# Swapping side chains on a minibinder for a phytocyanin domain

The target is a phytocyanin domain-containing protein from the Heliantheae alliance.

Target sequence: MAPFNLKMVVSIAMVASMVFGSSAIQHTVGDASGWVIPDNPNLYADWTSNKIFTVGDSLVFNFPNGTHDVTKVSKDDYVHCHVSNRGSTVRSSPAIFNLNRPGSHFYICSVEGHCAFHQKLAIHVVGG

Starting binder sequence: LRELIEEFLALYKRIKATGNPEDVRRFKKLFRRFKKMYEAGEVSPQVWEAIVEHHRTVEALEQ

The two are predicted to dock like this:
């Protein structure tokens, strides 16, 4: 009885985990506003406030080509609007970033002045 | 407001590259427009702070 019940419980849990653990979300940054110099400096903070970001999700940044970029940066670079590693810059739209690790992640536009005018995003990613 | 910020930043970039006096005059005219907008509540304090920082840098270049 116990070995048979244990096998059923393990099998059901494995199947349930596979069914419930596979929904990945593509988050369109700023929704209809897209990736811009915001008129409201809180645009991206407000956008994140009602969302949950999970490992396996992705971010989609939409902007007219040649107008902006997306650079993944450290917290210090985010705060000071600096780019320490230009190798992470994506200049073509849509720019898509996979969320592969839990924790805080930071993104800026590296076009001169854009980050200082609050074209920047900070998110927190929870484990999948 | 975005369009005005973009023009302001374009002038800023040209001033840093060339020092063209006409671009400086246009930049200062935009700064006065932003100041009136800020006083009317049309520009947030955070956006105003960024505008002031860019204006201060241009003033330093004129020395």
């Amino acid at each position: 009885m116990a070995p048979f019940n244990l096998k059923m419980v393990v099998s059901i849990a494995m199947v349930a985990s596979m069914v419930f653990g596979s929904s990945a979300i593509q988050h369109t940054v700023g929704d209809a506003s897209g990736w811009v110099i915001p008129d409201n400096p809180n645009l991206y903070a407000d956008w994140t406030s009602n969302k949950i970001f999970t490992v396996g999700d992705s971010l989609v940044f939409n902007f007219p080509n040649g107008t902006h970029d997306v650079t993944k940066v450290s917290k210090d670079d985010y705060v000071h609007c600096h780019v320490s590693n230009r190798g992470s810059t994506v200049r073509s739209s849509p720019a898509i970033f996979n969320l592969n690790r839990p924790g805080s992640h930071f993104y800026i536009c590296s076009v001169e002045g854009h980050c200082a005018f609050h074209q920047k995003l900070a998110i927190h990613v929870v484990g999948g | 407001l975005r369009e005005l910020i973009e023009e302001f930043l374009a002038l800023y970039k040209r001033i840093k590259a060339t020092g063209n006096p006409e671009d400086v005059r246009r930049f200062k005219k935009l700064f006065r427009r932003f100041k009136k907008m800020y006083e009317a509540g049309e520009v947030s304090p955070q956006v105003w702070e960024a505008i002031v920082e860019h204006h201060r840098t241009v003033e330093a270049l004129e020395q």

Every structure here, and every verdict on whether a swap strengthens, weakens or maintains binding, is computed rather than measured.

## 1. Ile51Glu

Q: Ile51, in the binder's third helix, rests against the target's Phe117. What does Ile51Glu do?

A: The mutant ranks lower and is dropped. No reliable bound arrangement emerges, probably because a charged carboxylate makes a poor partner for a nonpolar ring.

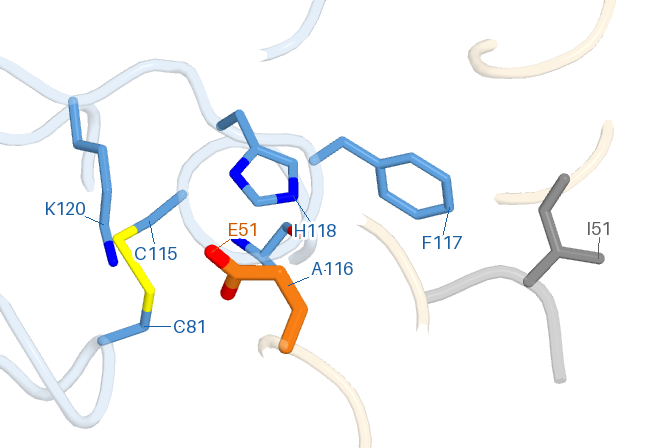
Ile51Glu overlaid on the earlier design's pose near target Ala116, Phe117 and His118, with the old side chain gray, the new one orange and target residues blue. In every panel, a dashed line is a polar contact in that particular model; the text follows the consensus of the predictions, so the two can differ.

## 2. His54Tyr

Q: One turn along the helix, binder His54 also touches target Phe117. How does His54Tyr fare?

A: Predicted affinity is higher, and this becomes the working design. Tyr54 lies against target Glu112, Gly113 and Phe117, hydrogen bonding to Glu112 and the Gly113 backbone. The longer aromatic side chain seems to span this patch better.

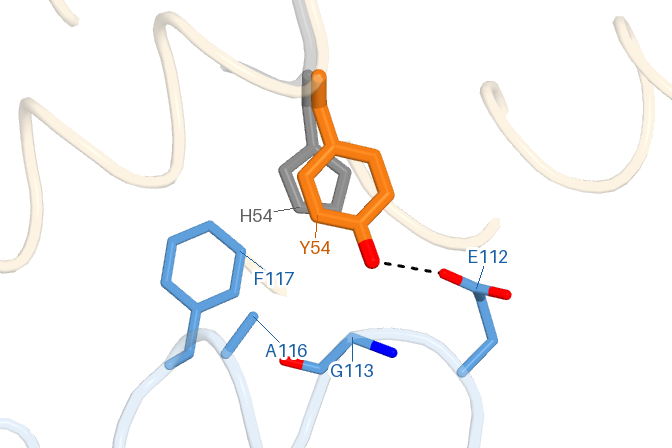
His54Tyr beside target Glu112, Gly113 and Phe117.

## 3. Leu9Arg and Tyr54Trp

Q: Leu9, in the binder's first helix, contacts target Gly113 and Phe117, as does the new Tyr54. What happens with Leu9Arg plus Tyr54Trp?

A: The pair ranks far lower and is discarded. The binder cannot be placed with confidence. Burying arginine's charge or accommodating tryptophan's bulk could each be responsible.

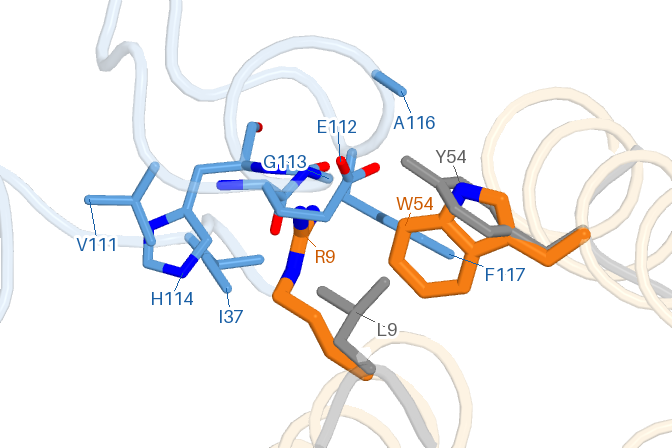
Leu9Arg and Tyr54Trp overlaid on the earlier design's pose, near target Glu112, Gly113 and Phe117.

## 4. Ile51Val

Q: Ile51Val shortens a binder side chain touching target Phe117. Does the missing carbon matter?

A: The ranking is about the same, so Ile51 stays. Valine still reaches Phe117, although binder Tyr54 loses its packing against target Glu112. The position apparently tolerates a smaller nonpolar residue.

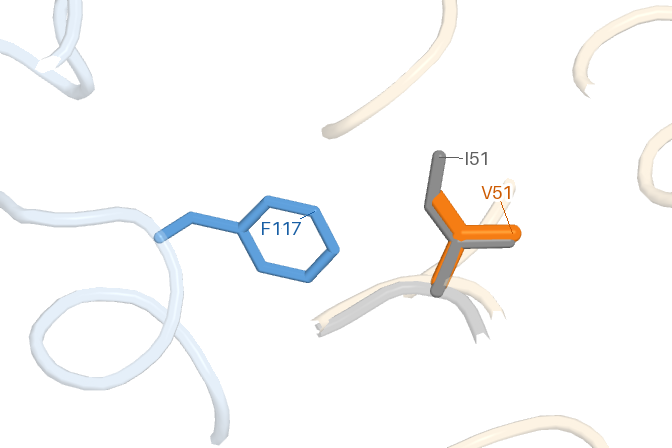
Ile51Val next to target Phe117.

## 5. Ala50Thr

Q: Binder Ala50, in the third helix, offers its methyl group to target Phe117. What about Ala50Thr?

A: This swap is expected to help and is kept. Thr50 touches target Ala116 and Phe117 and hydrogen bonds to the Ala116 backbone. That gain plausibly outweighs the packing lost between binder Gln46 and target His118, and between binder Tyr54 and target Glu112 and Gly113.

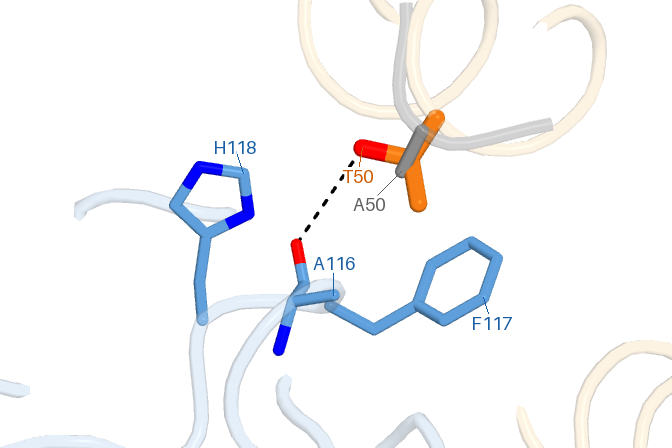
Ala50Thr with target Ala116, Phe117 and His118.

## 6. Ser44Ala

Q: Ser44, in the loop before the binder's third helix, sits against target Pro41. What follows from Ser44Ala?

A: The mutant is superior by the score and becomes the working design. Ala44 touches the same proline, so the contacts don't explain the gain. A methyl group may simply suit that nonpolar ring better.

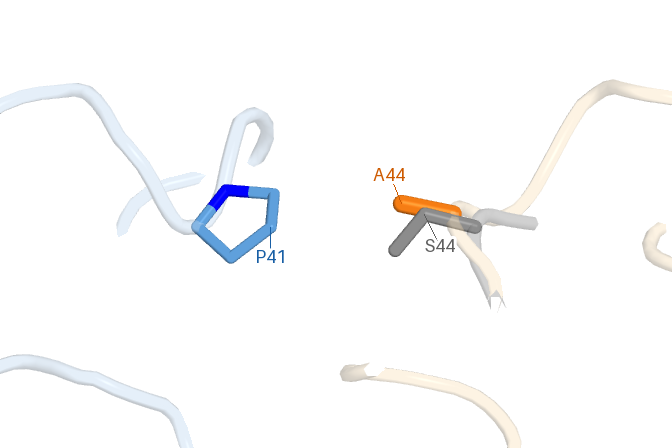
Ser44Ala beside target Pro41.

## 7. Arg2Lys, Met37Glu and Thr50Tyr

Q: Arg2, in the binder's first helix, touches target Val36 and Ile37 and hydrogen bonds with Ile37 and Asp39. Binder Met37, in the second helix, has no lasting target contact, while Thr50 meets target Ala116 and Phe117. How do Arg2Lys, Met37Glu and Thr50Tyr do together?

A: Predicted affinity is far lower, and none is kept. No dependable complex is modelled. Tyrosine may be too large for position 50, but the three effects cannot be separated.

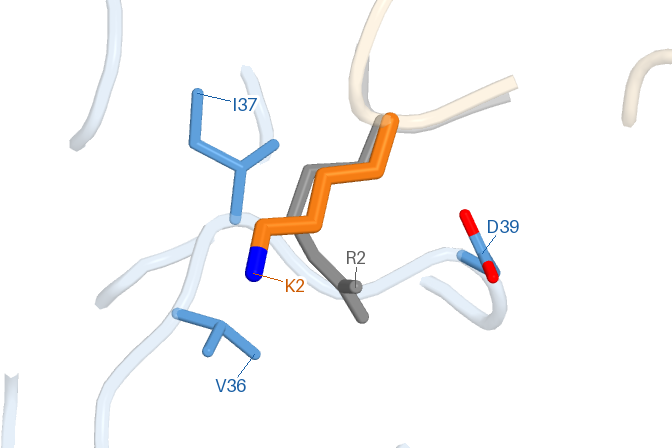
Arg2Lys near target Val36, Ile37 and Asp39.

## 8. Leu1Met, Gln46Glu and Tyr54Phe

Q: The binder's N-terminal Leu1 touches target Asp39. In its third helix, Gln46 meets target Pro41, and Tyr54 engages target Glu112 and Phe117. What comes of Leu1Met, Gln46Glu and Tyr54Phe?

A: The result is roughly a tie, leaving the working design unchanged. Met1 only grazes Asp39, Glu46 adds target His118, and Phe54 lies against target Gly113 and Phe117. The hydrogen bond to Glu112 disappears, while binder Lys16 gains a salt bridge to it. Either tyrosine's ring matters more than its hydroxyl, or the other changes compensate.

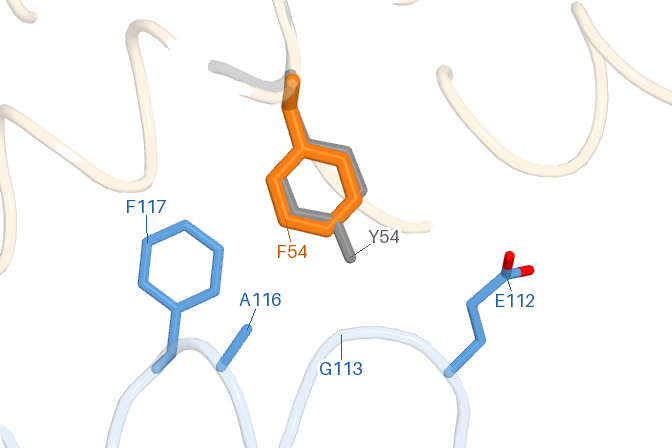
Tyr54Phe among target Glu112, Gly113 and Phe117.

## 9. Thr50Trp

Q: Binder Thr50 bonds to the backbone of target Ala116 and touches Phe117. What does Thr50Trp do alone?

A: It is expected to hurt badly, so threonine stays. The model finds no convincing placement. A position this close to the target backbone probably lacks room for a large ring, which also fits the mutant containing Thr50Tyr.

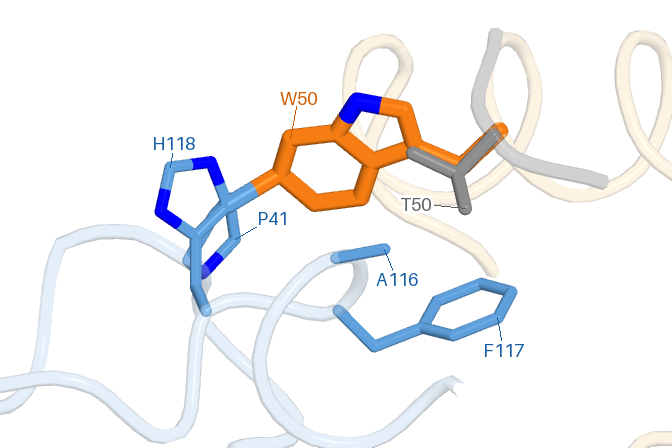
Thr50Trp with target Pro41, Ala116, Phe117 and His118.

## 10. Gln46Ala, Val47Ile and Tyr54Asn

Q: Along the binder's third helix, Gln46 and Val47 touch target Pro41, Val47 and Tyr54 touch target Phe117, and Tyr54 bonds to target Glu112. Where do Gln46Ala, Val47Ile and Tyr54Asn leave the design?

A: It is inferior by the score, and the swaps are dropped. Ala46 and Ile47 keep their partners, but Asn54 scarcely reaches Phe117. Target Glu112 loses contact with binder Tyr12 and gains a salt bridge with binder Lys16. The missing ring at 54 is a likely cause, though it isn't isolated.

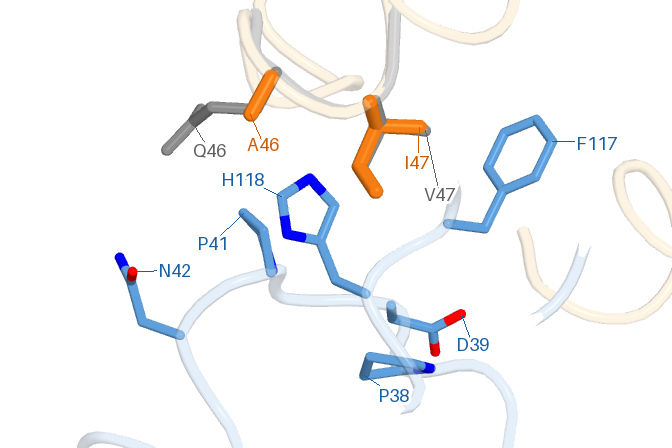
Val47Ile and Gln46Ala near target Pro41, Phe117 and His118.

## 11. Glu39Lys and Ile51Leu

Q: Glu39, in the binder's second helix, has no stable target partner, whereas Ile51 contacts target Phe117. What is the effect of Glu39Lys with Ile51Leu?

A: The mutant ranks higher, and both swaps join the working design. Lys39 remains unengaged and Leu51 still meets Phe117, so the contacts offer no explanation. Leucine's shape or the altered surface charge might contribute.

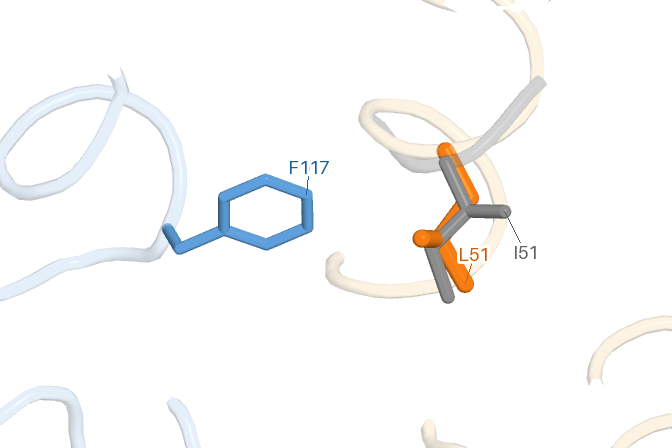
Ile51Leu beside target Phe117.

## 12. Arg2Asp and Tyr54His

Q: Binder Arg2 now adds a salt bridge with target Asp39 to its other contacts, and Tyr54 still engages target Glu112 and Phe117. What happens under Arg2Asp and Tyr54His?

A: Predicted affinity is much lower, and neither is adopted. The binding geometry becomes uncertain. Asp2 may repel Asp39, and histidine at 54 has already ranked below tyrosine.

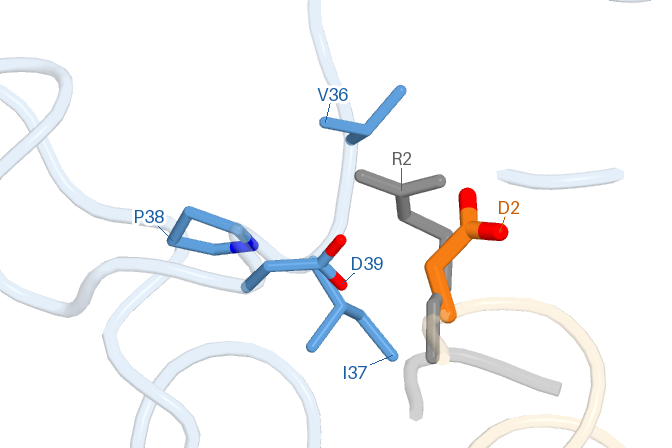
Arg2Asp with target Val36, Ile37 and Asp39.

## 13. Glu7Ala, Gln46Glu and Thr57Asp

Q: Binder Gln46 touches target Pro41, while Glu7 and Thr57, in the binder's first and third helices, make no persistent target contact. How do Glu7Ala, Gln46Glu and Thr57Asp compare?

A: They rank about level with the working design and are not carried forward. Glu46 again adds target His118, with no evident net benefit, and Ala7 and Asp57 find no regular partner.

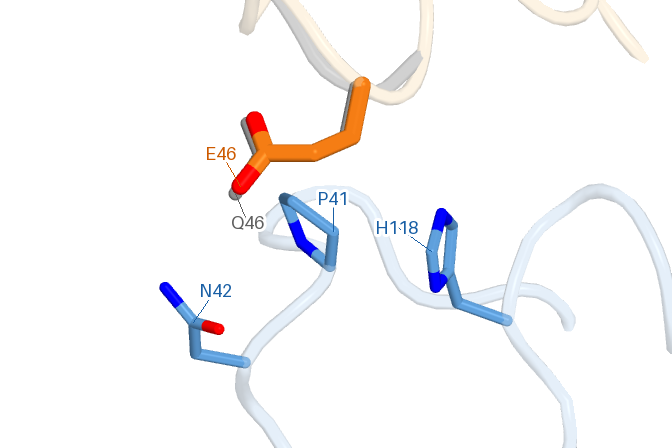
Gln46Glu near target Pro41, Asn42 and His118.

## 14. Tyr54Glu

Q: Binder Tyr54 leans on target Phe117 and hydrogen bonds to Glu112. What does Tyr54Glu change?

A: This mutant ranks far lower, so tyrosine remains. Glu54 hardly brushes Phe117, and a salt bridge from binder Lys16 to Glu112 does not make up the difference. Losing the ring while placing a negative charge near Glu112 probably explains the drop.

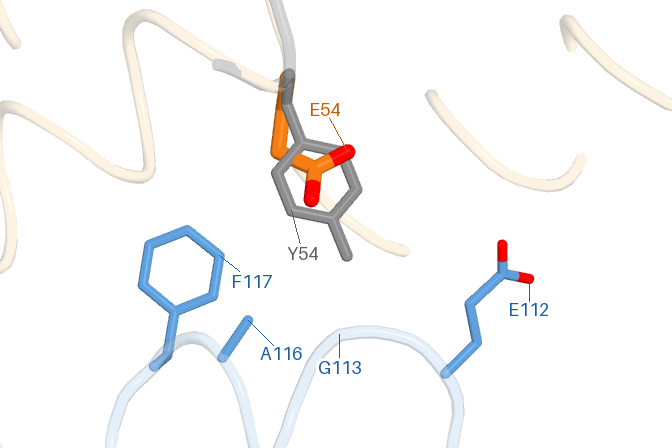
Tyr54Glu beside target Glu112, Gly113 and Phe117.

## 15. Arg2Lys

Q: Binder Arg2 contacts target Val36, Ile37 and Asp39. How does the charge-preserving Arg2Lys do by itself?

A: It is expected to hurt and is set aside. Lysine retains the packing and the hydrogen bond from its own backbone to Asp39, but loses the salt bridge and the bond to Ile37's backbone. Arginine's broad guanidinium group seems to supply more than charge.

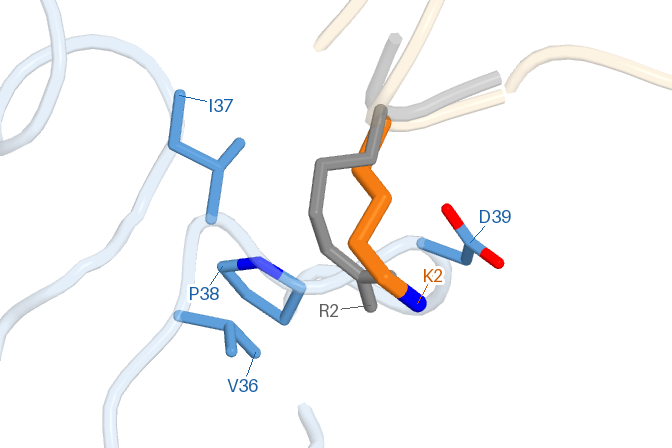
Arg2Lys alongside target Val36, Ile37, Pro38 and Asp39.

## 16. Leu1Met, Thr18Ser and Thr57Asp

Q: Binder Leu1 now only skims target Asp39, and binder Thr18 (first helix) and Thr57 have no consistent target contact. What do Leu1Met, Thr18Ser and Thr57Asp bring?

A: Predicted affinity is higher, and all three are kept. Their own contacts are unchanged, though binder Gln46 regains target His118. Any benefit looks indirect, and no single swap can be credited.

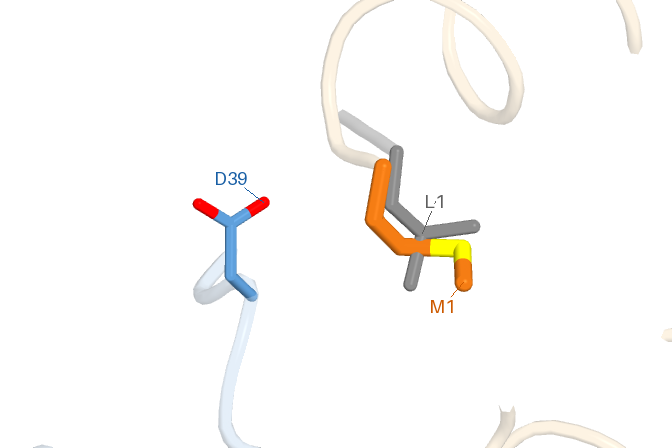
Leu1Met next to target Asp39.

## The final design

The best design carries Leu1Met, Thr18Ser, Glu39Lys, Ser44Ala, Ala50Thr, Ile51Leu, His54Tyr and Thr57Asp. It ranks far higher than the start, with a confidently predicted interface.

Final binder sequence: MRELIEEFLALYKRIKASGNPEDVRRFKKLFRRFKKMYKAGEVAPQVWETLVEYHRDVEALEQ

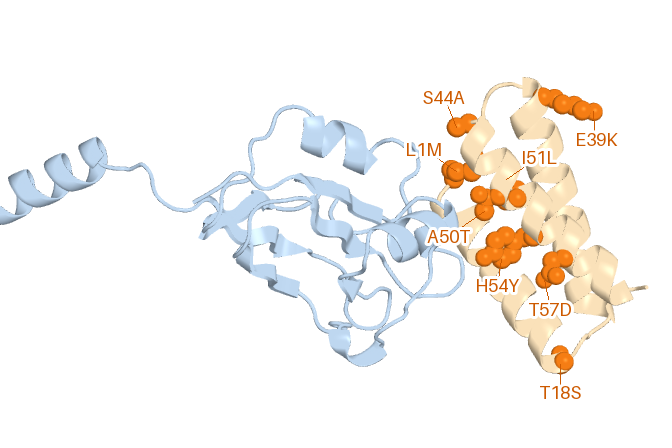
The final complex, with the target pale blue, the binder pale orange and side chains that differ from the start as orange spheres.

## What this target wants

The predictions favor surrounding target Phe117 with largely nonpolar surface, here from binder Ile5, Leu9, Val47, Thr50, Leu51 and Tyr54. Position 51 suits an aliphatic side chain. Position 50 does best with a compact one that can hydrogen bond to the target's Ala116 backbone. At 54 the preference is for tyrosine, which also reaches target Glu112, though phenylalanine may serve.

Beside this core, the models favor binder Ala44, Gln46 and Val47 against target Pro41, and arginine at binder position 2 to engage target Asp39 and the Ile37 backbone.

They disfavor glutamate at binder positions 51 and 54, large rings at 50, and even lysine in place of Arg2. Arg9, Asp2, Trp54 and Asn54 are also suspect in the binder, although each appears only alongside other swaps.